Engineer: The target is an IS200/IS605 family transposase from Cyanophyceae.

Target sequence: MGLIRYWNVIIIKAIIALNVMSYIKGNRSVYSLNIHLVLVTKYRRQVITTDILRRLGEIFNATCIKWRCTLKEFNGETDHVHLVISFPPDVQVSNLVGNLKTVSSRLIRKEFADWISRFYKKPVFWSGAYFVATCGGVTLEHLKNYVENQAAPHS

Starting minibinder: MEKYYQFEFVFDYPAKGRKLPPFSEIDKELGLEEAVAFERIKEPGRLTVRPVVKEERKEEIMRRFFELASMLFDEINRQEEEEEEQ

Here is the predicted structure of the unmutated complex.
Amino acid sequence: MGLIRYWNVIIIKAIIALNVMSYIKGNRSVYSLNIHLVLVTKYRRQVITTDILRRLGEIFNATCIKWRCTLKEFNGETDHVHLVISFPPDVQVSNLVGNLKTVSSRLIRKEFADWISRFYKKPVFWSGAYFVATCGGVTLEHLKNYVENQAAPHS
Amino acid sequence: MEKYYQFEFVFDYPAKGRKLPPFSEIDKELGLEEAVAFERIKEPGRLTVRPVVKEERKEEIMRRFFELASMLFDEINRQEEEEEEQ
């Protein structure tokens, strides 16, 4: 079943363009994209304590800074965390996510080794799966172009 | 002037032997029958959905994204645990 419509072959870039129509006209604007990122613990174990959550926030913030990104929001519960990250357009999201996971897993497993060993026998912390969401505004005129470039909607 | 929003949901996961729910379940969870337009793509290790909705549904669609993501995390986790036990 793959694709239903093809109106968005470059939609990610079109969404960026719509959100940044004034950026393009400004010529010197650095594009800043916001993503919602959710990471889940391996096997959804309830391993994240208050101390681990605080430490994760510190690690994620430092990592985002190294990537020229901004950690705008951070929260979590015992089996997942939610980040809102602003990043420049030239940052590849999957690479950033990979680094966030790798660095935090290594440090948390080292710093909380006794606690973590109760949940995992292997050197793991995060699920391999993650979720990202973004949002862009669309004017009626731009929406019309999107619809005209697509086949009829699937019912 | 009506305002419309395009959202993007991306769920990445290790592709090795993993299966996602059928599009019918995904569409229902996201309420895509009521969207102005949408695109969805399954690839090895990635599900992408890009609905276009009216402004009044902006918060609803984000809530549905997180609910779908939670369902997908549970399903992937279940499959991973079954594989490890074999």

Analyst: Every structure and verdict on binding here comes from computation, not experiment.

Engineer: The first mutant swaps F to M at position 11, in the binder's first strand, where the ring touches target A129 and F131. What happens?

Analyst: It ranks worse, so the start remains the running best. No reliable pose emerges; a flexible chain may substitute poorly for the flat ring.

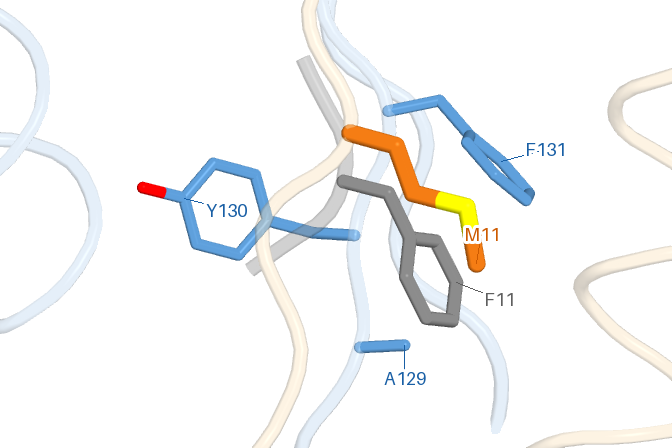
F to M at position 11, with the old side chain gray, the new orange, and target A129, Y130 and F131 blue. Here and below, any dashes link polar atoms that lie close in one sampled model; the text goes by what most predictions agree on, which may be fewer bonds.

Engineer: What about Y to L at position 4 with F to Y at position 73? Strand residue Y4 pairs backbones with target V138 and touches L140 and L143. F73, on the binder's second helix, meets target V38, V40, A129, Y130 and F131.

Analyst: That mutant ranks far worse and has no dependable pose. Burying a hydroxyl at 73 could be costly, but so could shrinking residue 4.

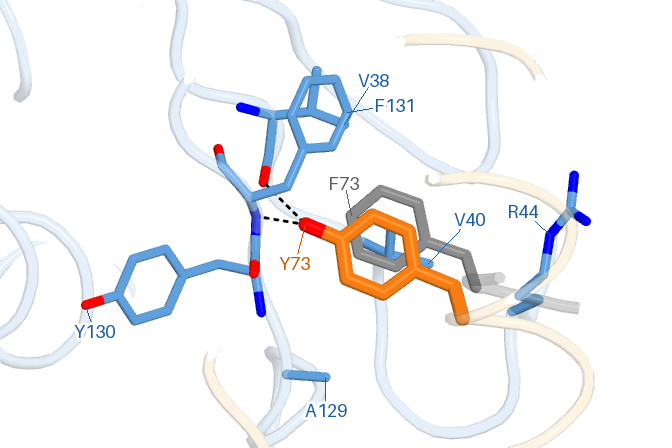
F to Y at position 73, with target V38, V40, Y130 and F131.

Engineer: And F to L at position 9 plus Y to R at position 13? These strand residues rest against target F131 and A129, respectively.

Analyst: Far worse, and the binder's placement is uncertain. Either lost ring may matter on this nonpolar surface.

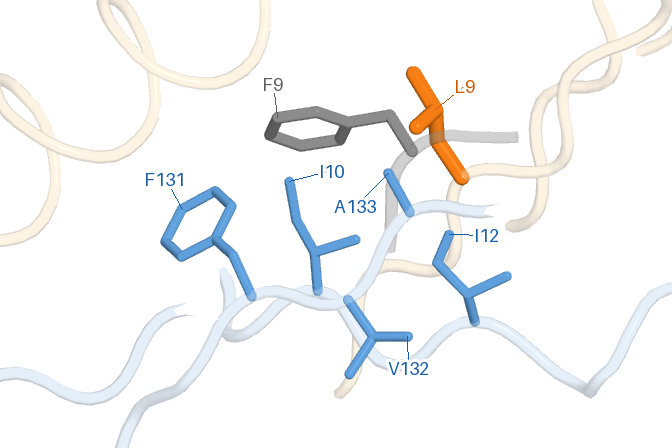
F to L at position 9, with target F131, V132 and A133.

Engineer: Take D to N at position 12. This strand aspartate lies against target Y130, making a backbone hydrogen bond and another involving a side chain.

Analyst: It ranks far better and becomes the running best. Asparagine keeps the packing and backbone bond but loses the other bond. The contacts don't explain the gain; perhaps a neutral group is easier to shield from water.

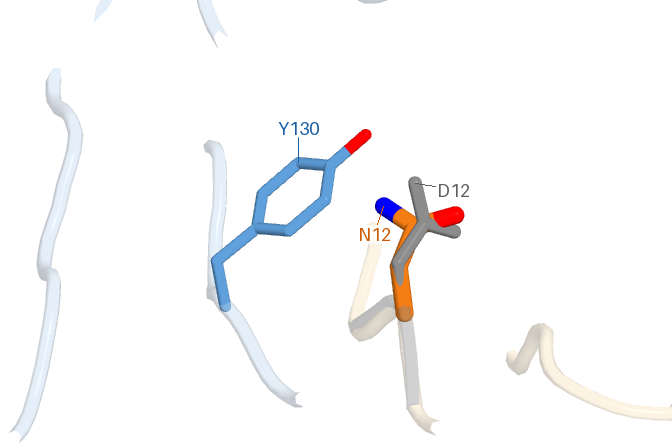
D to N at position 12, with target Y130.

Engineer: How does A to V at position 69 fare, where the helix touches target F131?

Analyst: Worse than the running best. Valine still meets F131, but binder M62 and F66 lose target H36, among other rearrangements. The branched side chain may crowd a snug spot.

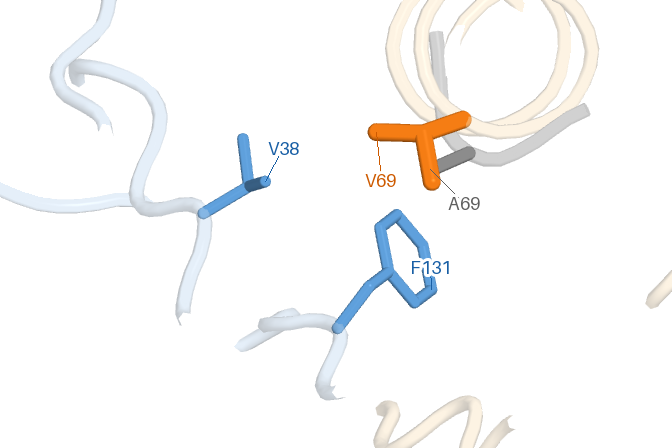
A to V at position 69, with target V38 and F131.

Engineer: Consider P to L at position 14 with E to F at position 81. The loop proline touches target G128; the helix glutamate touches target Y43 and forms a salt bridge with R45.

Analyst: The pair ranks far worse. The binder shifts, L14 has no lasting contact, and F81 lies against target Y43 and R45. Losing proline's rigidity may hurt, though neither swap is isolated.

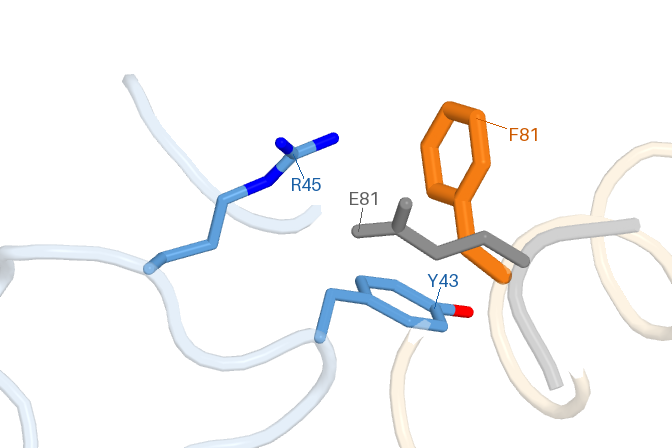
E to F at position 81, with target Y43 and R45.

Engineer: What of D to Q at position 74 and E to K at position 80? These helix residues form salt bridges with target R44 and K42, respectively.

Analyst: The ranking is far worse, without a trustworthy pose. Removing both acids and adding a lysine probably suits that positively charged loop poorly.

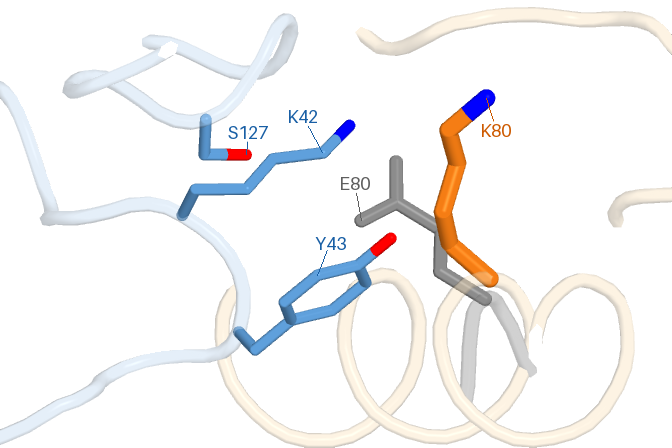
E to K at position 80, with target K42, Y43 and S127.

Engineer: And F to V at position 7, where the strand leans on target C135?

Analyst: It ranks worse. Valine still reaches C135, but binder F65 loses target A133. The larger ring may support neighboring packing.

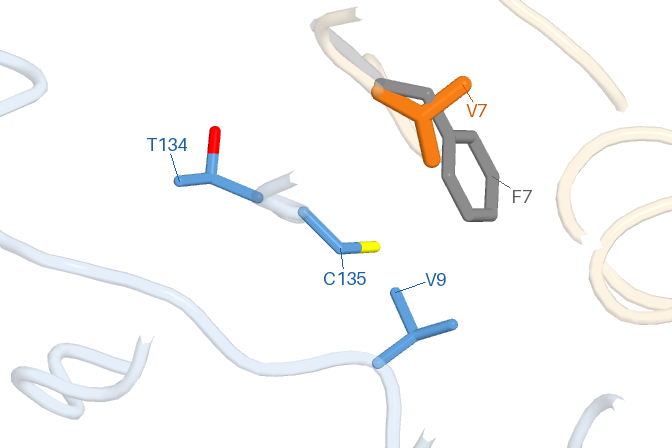
F to V at position 7, with target V9, T134 and C135.

Engineer: Next is E to K at position 8 with S to F at position 70. Strand residue E8 pairs backbones with target T134, while helix residue S70 only grazes target R44.

Analyst: This ranks better, and both swaps join the running best. The pose moves, K8 keeps the backbone bond, and F70 reaches target V38, R44 and H80. The ring plausibly fills unused space, though lysine may contribute.

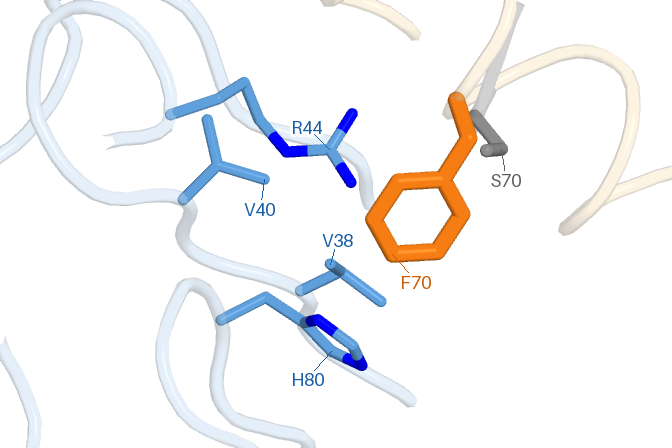
S to F at position 70, with target V38, V40, R44 and H80.

Engineer: How about F to W at position 11, which now touches target A129, with F to E at position 70, replacing that ring?

Analyst: Far worse. In an altered pose, W11 meets target F131 and E70 meets target W7. Charge may suit the V38 patch poorly, or tryptophan may be too bulky.

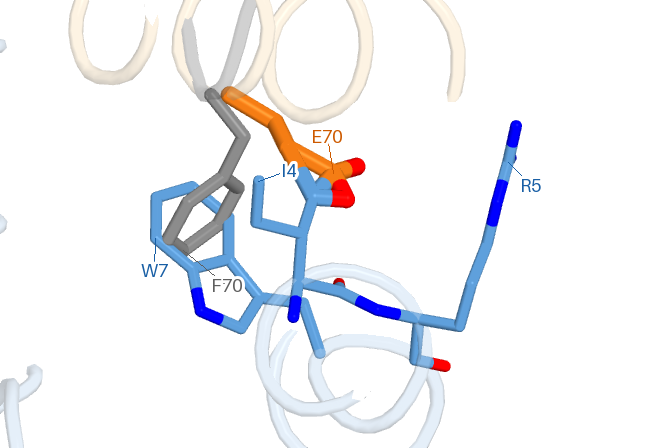
F to E at position 70, with target I4, R5 and W7.

Engineer: What does R to Q at position 40 do? This second-strand arginine just brushes target Y6.

Analyst: The mutant ranks worse. Glutamine makes no consistent contact, and the binder moves, bringing F9 onto target A133 and F11 onto target F131. The contacts offer no clear reason.

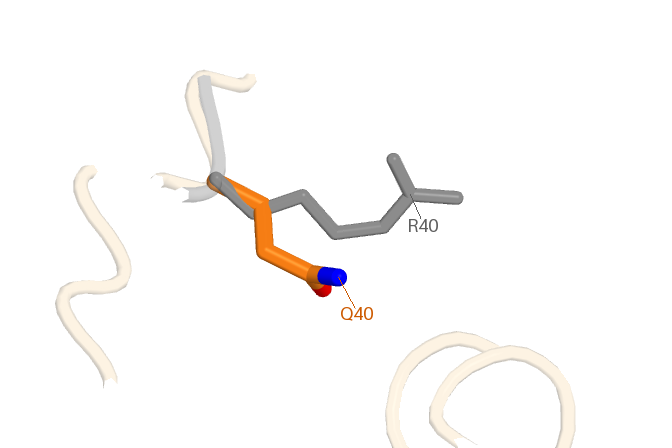
R to Q at position 40, with no target residue near enough to draw.

Engineer: And E to L at position 81, replacing the glutamate that touches target Y43 and pairs with R45?

Analyst: That ranks better and is carried forward. The pose adjusts, and leucine retains Y43 without the salt bridge. Nonpolar packing on the tyrosine may outweigh an exposed charge pair. The earlier phenylalanine came with a second swap, so it isn't a clean comparison.

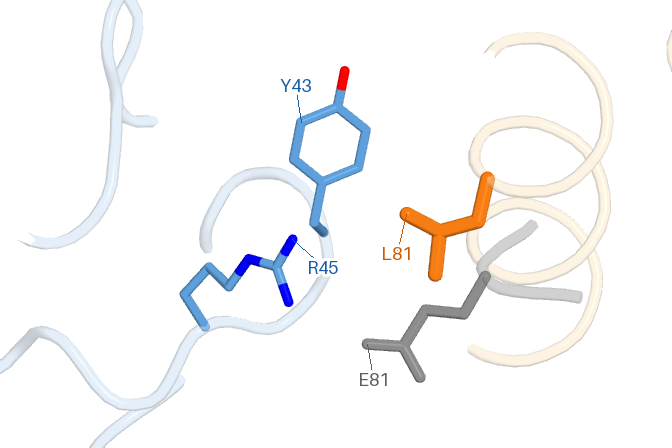
E to L at position 81, with target Y43 and R45.

Engineer: Take K to E at position 8 with F to M at position 73. K8 bonds to target T134's backbone, and F73 covers target V38, V40 and A129 through F131.

Analyst: Together they rank far worse. The backbone bond survives and binder E84 gains a salt bridge to target K122, but M73 misses target A129. Poorer filling could be responsible, as could the reversed charge.

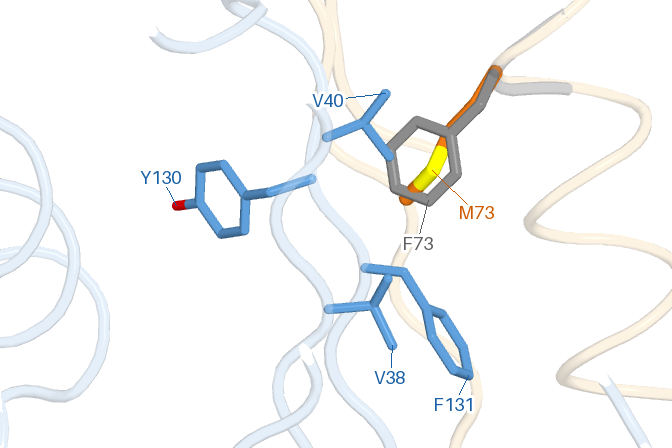
F to M at position 73, with target V38, V40, Y130 and F131.

Engineer: What about F to T at position 7 and N to M at position 77? F7 touches target C135; helix residue N77 touches target Y43 and R44.

Analyst: It ranks worse. Those contacts persist and T7 hydrogen-bonds to target T134's backbone, but the pose changes and binder M62 loses target A133. As with valine, a small residue 7 may loosen nearby packing, although methionine could share the blame.

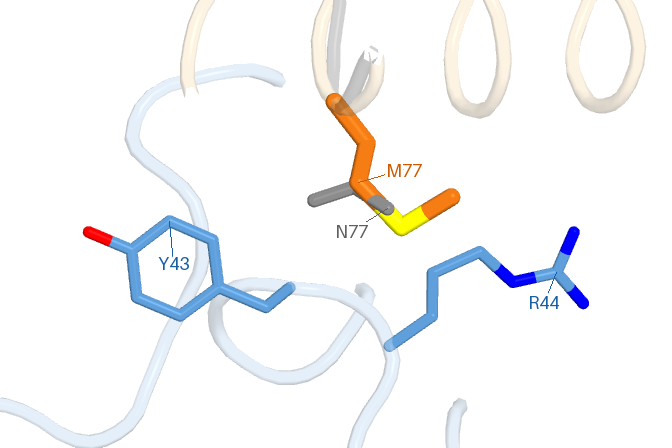
N to M at position 77, with target Y43 and R44.

Engineer: And Q to V at position 6, which pairs backbones with target G136, plus F to Q at position 73, on the target patch around V38 and F131?

Analyst: The result is far worse. In a shifted pose, V6 keeps its bond and adds target I15, while Q73 retains only target V40. A polar amide likely cannot replace the ring's broad packing, though the swaps aren't separated.

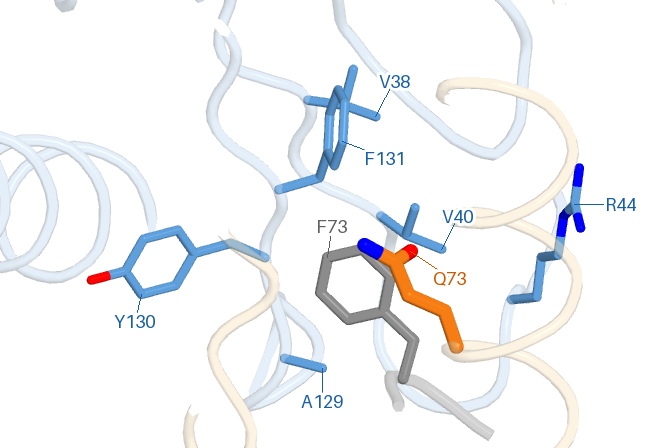
F to Q at position 73, with target V38, V40, Y130 and F131.

Engineer: How do K to E at position 8 and V to E at position 10 fare? They pair backbones with target T134 and V132, respectively.

Analyst: They rank worse. Both bonds remain, so the contacts don't explain it. Neighboring glutamates may repel, and valine generally favors strands more.

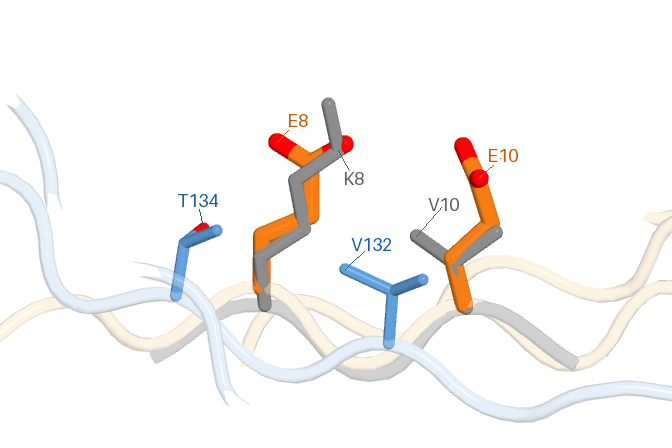
K to E at position 8 and V to E at position 10, with target V132 and T134.

Engineer: Which design is best overall?

Analyst: The one carrying K8, N12, F70 and L81, which ranks far better than the start and has a confidently predicted interface.

Its sequence: MEKYYQFKFVFNYPAKGRKLPPFSEIDKELGLEEAVAFERIKEPGRLTVRPVVKEERKEEIMRRFFELAFMLFDEINRQELEEEEQ

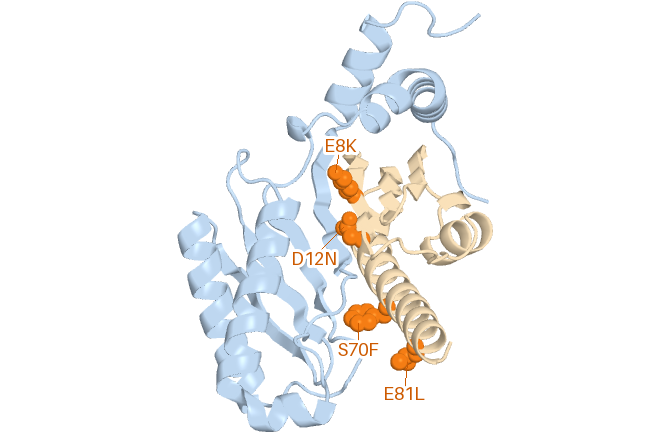
The whole final complex, with the target pale blue, the binder pale orange, and side chains differing from the start as orange spheres.

Engineer: What does this target want from a binder?

Analyst: The predictions favor a strand pairing through binder positions 4, 6, 8, 10 and 12 with the target's Y130 to V138 stretch, with phenylalanines at 7 and 11 and neutral asparagine at 12. Alongside it, they favor a helix covering target V38 and F131 with F66, F70 and F73, plus small alanine at 69 and leucine at 81 against target Y43.

They disfavor shrinking binder residue 7, enlarging 69 to valine, or putting glutamine at 40. Judging only from paired swaps, they also favor keeping binder K8 and the acids at 74 and 80 facing target R44 and K42, and avoiding polar replacements at 70 and 73.